# Mutating a minibinder against competence protein ComFB

The target is competence protein ComFB from Bacillaceae.

Target sequence: MTVFNMMEILAKEILDRHWDHLGMPCSCATCRNDVLALLLNALPPRYVSTEKGQMFVKAAALNEQFRVDLLQELYRAARAVAARPSHPLAGENGA

Starting binder sequence: SKRREFRRLMRELVRLARRRGPDDPEFRRKAREFSRVLDELLRADRSNARFLASQMMDLAEEMDRIAARFPEWRRFVRRLMPRHMGRIMSVLNQ

Every structure and outcome here is a computed prediction, and no binding has been measured.

## Step 1: M57D, V77T and M81K

Binder M57, in helix 3, rests against target H18, R67 and L71. In helix 4, M81 contacts target H21, which V77 only grazes. The triple variant's engagement with the target likely fades sharply, so the starting design remains the running best. No reliable bound structure emerges. Placing charges at nonpolar contacts may be costly, but the mutations' effects cannot be separated.

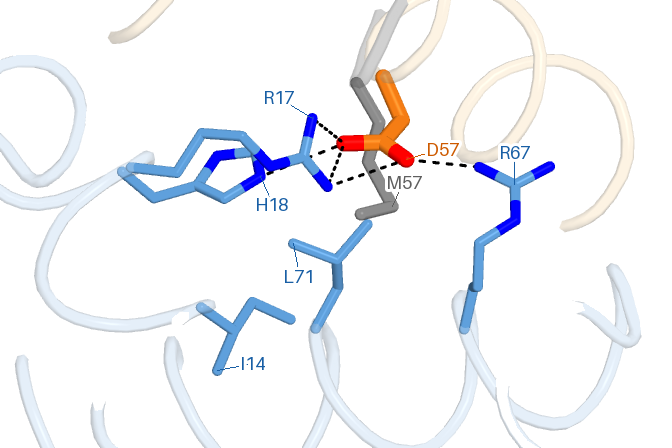
M57D, with the old side chain in gray, the new one in orange, and target I14, R17, H18, R67 and L71 in blue. Each close-up shows one of several predicted models, with close polar atoms joined by dashes; the description keeps to bonds found in a majority of the models.

## Step 2: N93L

Binder N93, near the end of helix 4, hydrogen-bonds to target Q72 and R76. The N93L mutation boosts predicted affinity and joins the running best. Leucine lies against the same residues, while binder P82 loses contact with target L22. Glutamine and arginine have nonpolar stretches beneath their polar tips, which may suit leucine.

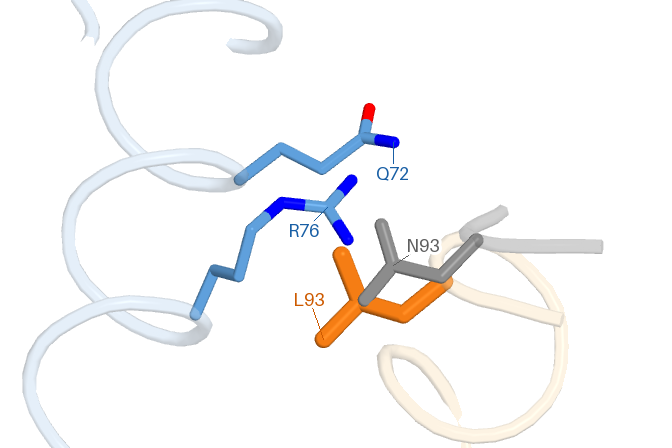
N93L beside target Q72 and R76.

## Step 3: L93T

Threonine replaces binder L93, which leans on target Q72 and R76. Predicted binding after L93T deteriorates, so leucine stays. T93 only brushes Q72, suggesting that it is too short to cover this surface.

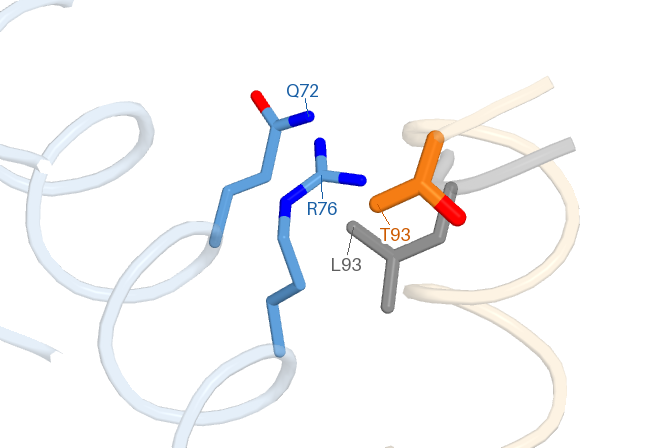
L93T beside target Q72 and R76.

## Step 4: D64L

Binder D64, in helix 3, hydrogen-bonds to target H21. Should the binder carry D64L, its affinity is expected to fall steeply, and the mutation is dropped. The binder's placement becomes uncertain. Leucine's side chain cannot hydrogen-bond, which plausibly contributes.

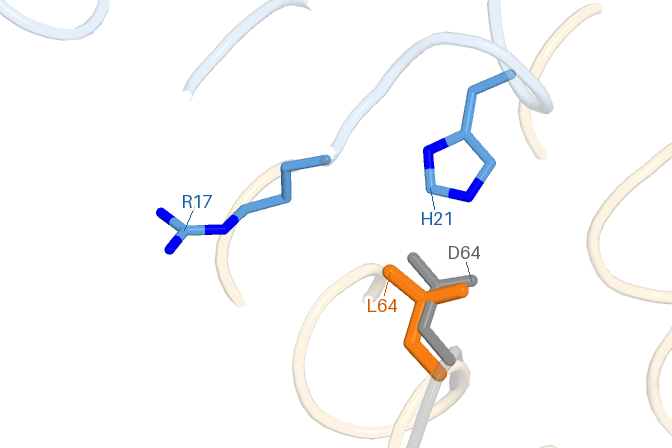
D64L near target R17 and H21.

## Step 5: L93Y

Tyrosine takes the place of binder L93 against target Q72 and R76. Following L93Y, the binder is predicted to bind less tightly, so leucine is kept. Y93 touches both residues and hydrogen-bonds to their backbone, but binder A53 loses target V68. The larger ring may shift the binder enough to outweigh the new bonds.

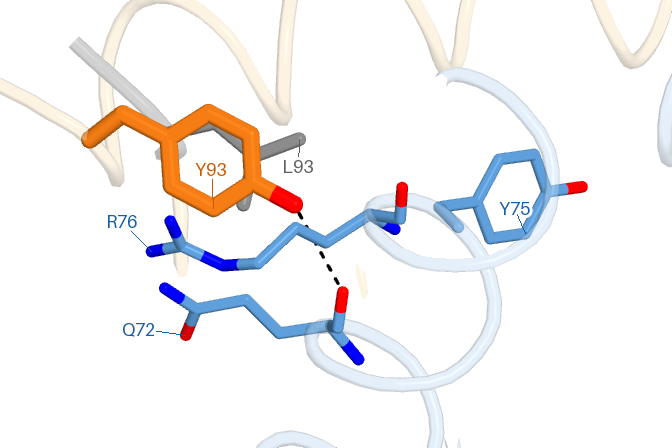
L93Y with target Q72, Y75 and R76.

## Step 6: M89K

Binder M89, in helix 4, nestles among target L71, Q72 and Y75. Incorporating M89K is expected to reduce affinity greatly, and methionine stays. No dependable complex is predicted. Lysine is similarly long and flexible, but its charge probably fares poorly on this largely nonpolar patch.

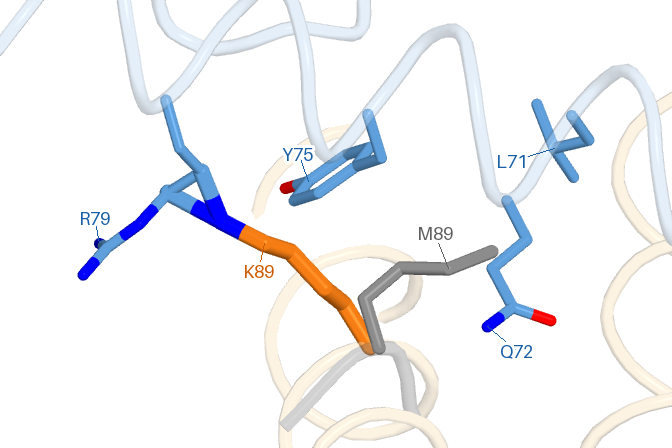
M89K with target L71, Q72, Y75 and R79.

## Step 7: S54M

Binder S54, in helix 3, touches and hydrogen-bonds to target E64. The S54M variant's engagement likely weakens, so serine is retained. M54 contacts target E64 and V68 without the hydrogen bond, while binder M57 and E61 lose packing against target H18 and R17, respectively. The added bulk may unseat the helix.

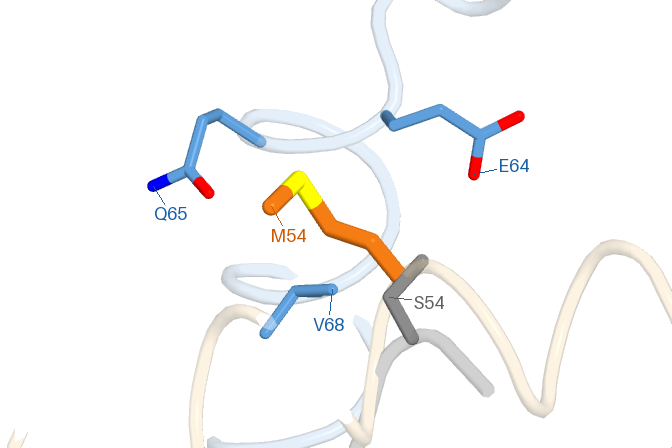
S54M near target E64, Q65 and V68.

## Step 8: L92I

Binder L92, in helix 4, lies against target Q72 and hydrogen-bonds to it through the backbone. The L92I mutation leaves predicted affinity about the same and is not adopted. I92 still touches Q72, though the hydrogen bond and binder M89's contact with Q72 disappear. A similarly sized nonpolar side chain seems sufficient.

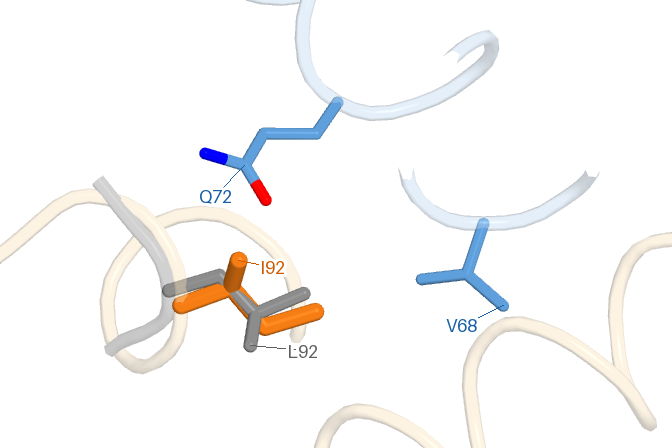
L92I beside target V68 and Q72.

## Step 9: R50K, A60L and L92F

In helix 3, binder R50 forms a salt bridge with target D69, hydrogen-bonds to the Q65 backbone and touches V68. Binder A60, in the same helix, contacts target H21, and L92 meets target Q72. Modelled binding after these mutations deteriorates severely, and none is kept. With no trustworthy bound arrangement, neither the loss of arginine nor the added bulk can be singled out.

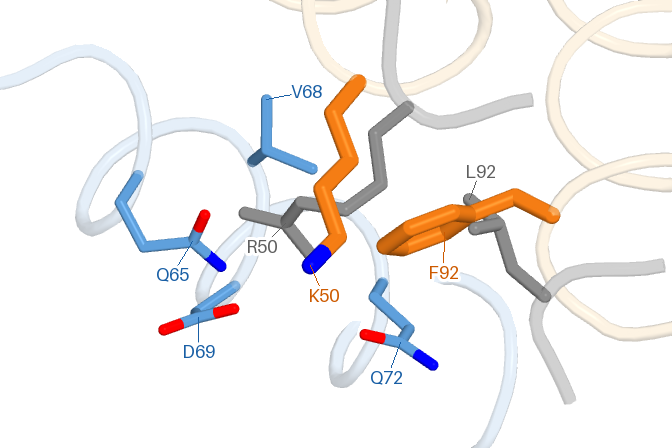
R50K and L92F with target Q65, V68, D69 and Q72.

## Step 10: R50P

Proline replaces binder R50, the partner of target Q65, V68 and D69. Should the binder carry R50P, its affinity is predicted to plunge, so arginine stays. P50 merely grazes V68, and the salt bridge and hydrogen bond vanish. Proline also lacks a backbone amide hydrogen and may disturb the helix.

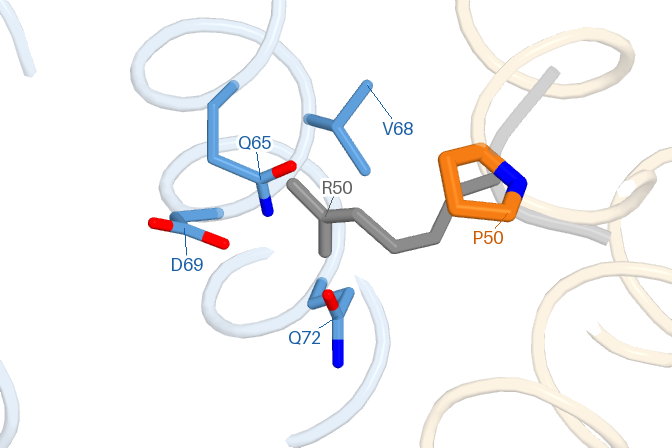
R50P with target Q65, V68, D69 and Q72.

## Step 11: L92Y

Binder L92, which contacts target Q72, becomes tyrosine. Following L92Y, the binder is expected to bind far less tightly, and the running best stands. The prediction settles on no clear complex. Since isoleucine is tolerated, tyrosine's bulk or hydroxyl may be the problem.

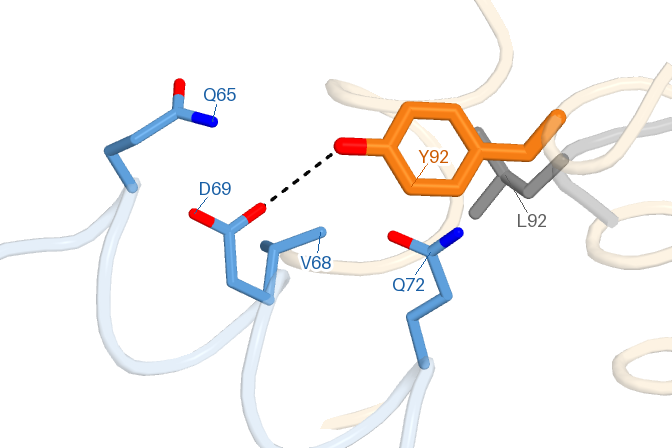
L92Y with target Q65, V68, D69 and Q72.

## Step 12: M57F

Phenylalanine replaces binder M57 against target H18, R67 and L71. Incorporating M57F sharply reduces computed affinity, so methionine remains. F57 keeps those partners and adds target I14, so the contacts alone do not explain the loss. Perhaps the site needs methionine's flexibility.

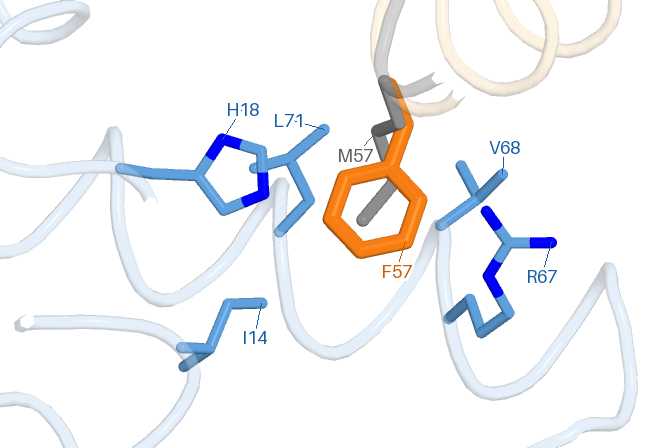
M57F among target I14, H18, R67, V68 and L71.

## Step 13: R50D, R78Y and P82I

Binder R50 pairs with target D69. In helix 4, R78 forms a salt bridge with target D20, and P82 touches target H21 and G23. This variant's engagement likely fades drastically, and it is discarded. Its position on the target is unresolved. Losing both salt bridges could contribute, as could reshaping the helix by removing proline.

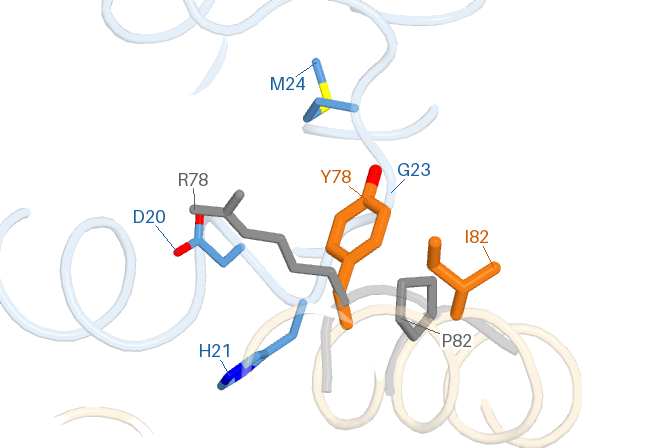
R78Y and P82I, laid onto the earlier design's pose, near target D20, H21, G23 and M24.

## Step 14: R50E, A53F and A60S

These mutations lie in helix 3, where binder R50 pairs with target D69, A53 touches target V68, and A60 touches target H21. Together they severely compromise predicted affinity and are not carried forward. No convincing complex appears. Glutamate may repel D69 and phenylalanine may crowd V68, but neither effect is isolated.

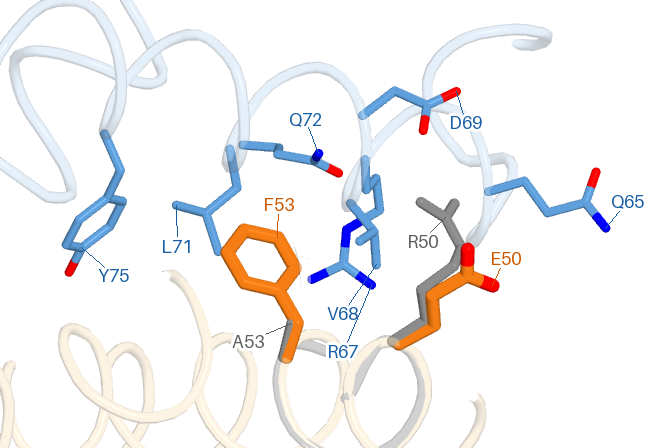
R50E and A53F, laid onto the earlier design's pose, with target residues including Q65, V68 and D69.

## Step 15: R50Y, A60N and L93F

Binder R50 engages target Q65, V68 and D69, A60 meets target H21, and L93 covers target Q72 and R76. Predicted binding after these mutations worsens greatly, leaving the running best unchanged. The model is too uncertain to reveal contacts, though losing arginine's charge is one possible cause.

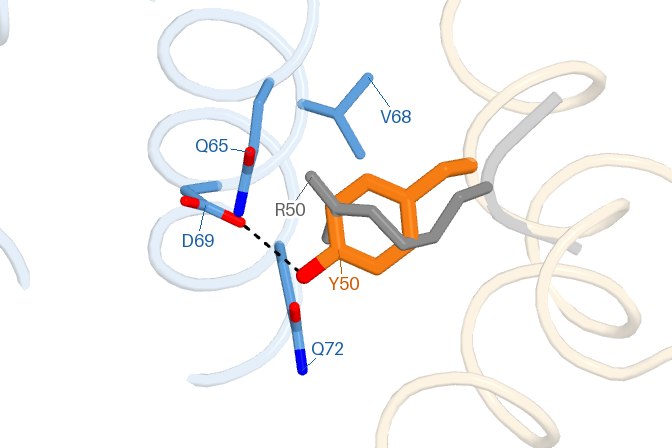
R50Y with target Q65, V68, D69 and Q72.

## Step 16: D64H

Histidine replaces binder D64, the hydrogen-bond partner of target H21. Should the binder carry D64H, its affinity is expected to fall, so aspartate stays. H64 bonds to the backbone of target R17 instead. Keeping a polar contact may explain why the loss is milder than with leucine.

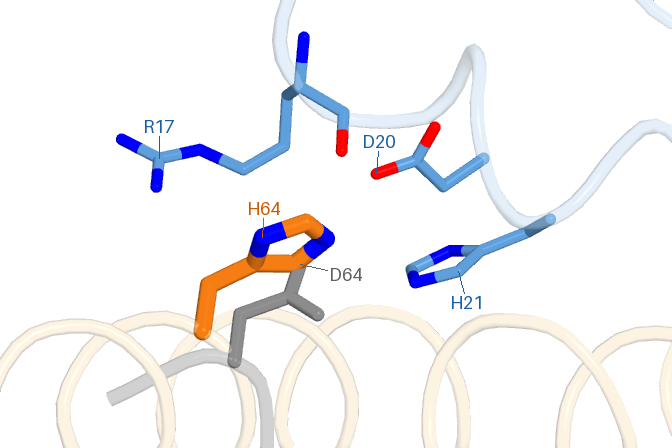
D64H near target R17, D20 and H21.

## Step 17: R78H

Binder R78 lies against target D20 and forms a salt bridge with it. Following R78H, the binder is predicted to bind less tightly, and arginine is kept. H78 makes no lasting target contact, and binder P82 loses target G23. Histidine, shorter and usually neutral, probably cannot replace the charge pair.

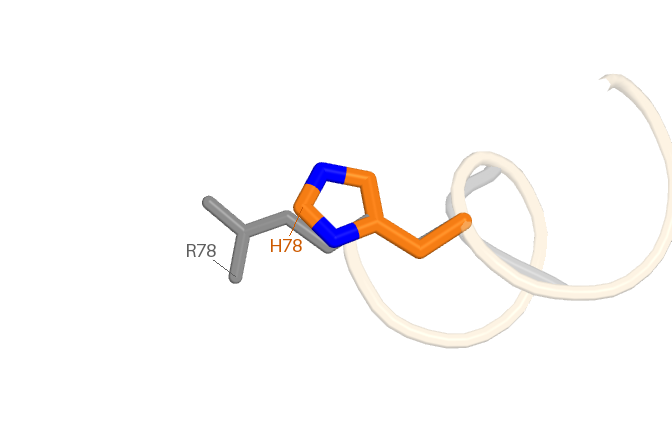
R78H, with the old binder laid onto the new pose and no target residue near enough to draw.

## Step 18: M57V, D58E and L93M

Binder M57 contacts target H18, R67 and L71, its neighbor D58 forms a salt bridge with R67, and L93 touches target Q72 and R76. Incorporating these mutations is expected to reduce affinity heavily, so all are dropped. No reliable binding geometry is found. Each keeps its chemical class, suggesting that length or shape matters for at least one.

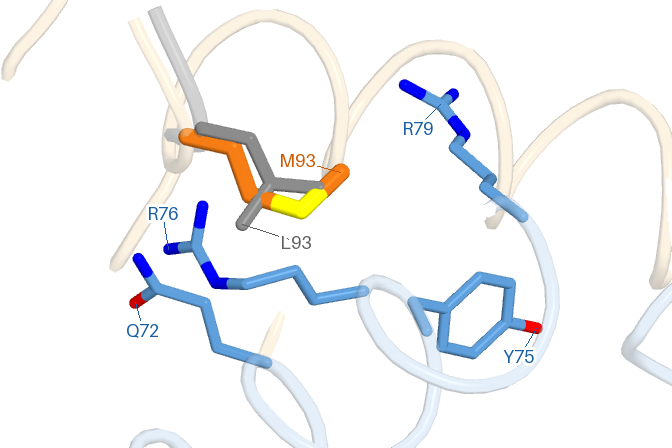
L93M with target Q72, Y75, R76 and R79.

## Step 19: A44G, M85F and G86D

Binder A44 sits in a loop without steady target contact. In helix 4, M85 rests on target L71 and Y75, while G86 grazes target R79. This variant's engagement likely intensifies, and it becomes the running best.

F85 contacts target H21 and L71, D86 hydrogen-bonds to target Y75, and G44 still has no steady contact. Binder M57 gains target I14 and E61 gains packing and a hydrogen bond with target H18, while L93 loses target R76. The ring and new hydrogen bonds may seat the helices better, but no single mutation can take the credit.

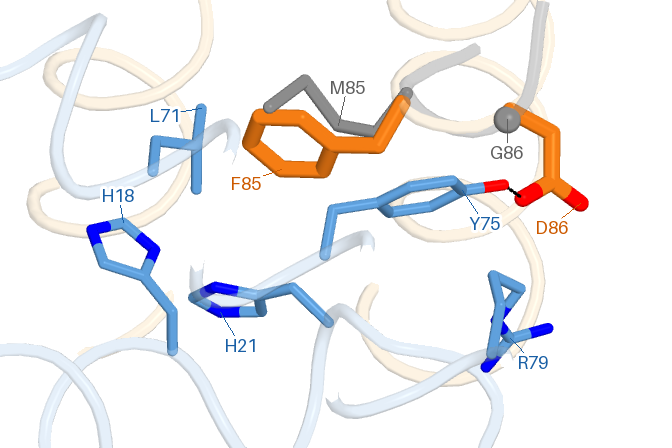
M85F and G86D with target H18, H21, L71, Y75 and R79.

## The resulting design

The best design carries A44G, M85F, G86D and N93L. Its predicted binding is far better than the starting design's, and its interface is modelled with confidence.

Final sequence: SKRREFRRLMRELVRLARRRGPDDPEFRRKAREFSRVLDELLRGDRSNARFLASQMMDLAEEMDRIAARFPEWRRFVRRLMPRHFDRIMSVLLQ

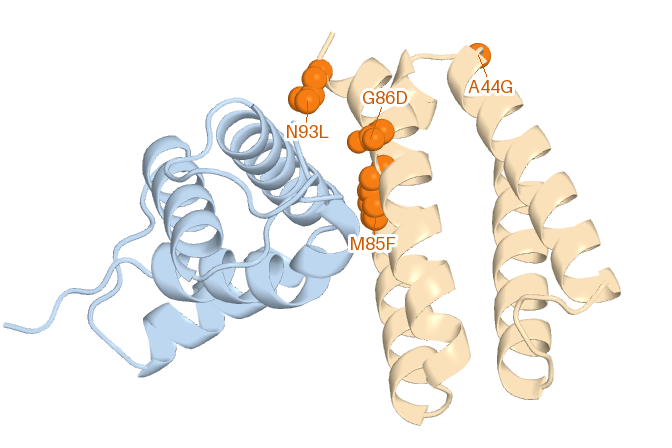
The final complex, with the target pale blue, the binder pale orange and side chains that differ from the start as orange spheres.

## What ComFB wants from a binder

The predictions favor a nonpolar center on binder helices 3 and 4, with methionine at 57 and 89 around target L71. F85 joins that patch and D86 bonds to target Y75, although their benefit is seen only together and with G44. Near target Q72, medium-sized aliphatic side chains fare best: leucine at 93, and leucine or isoleucine at 92.

Around this center, the predictions favor specific polar pairs: binder R50 with target D69, binder R78 with target D20, binder D64 with target H21, and the small binder S54 with target E64.

They disfavor breaking those pairs, putting lysine at 89, shortening 93 to threonine, or introducing phenylalanine at 57 or tyrosine at 92 or 93, even where the ring adds contacts.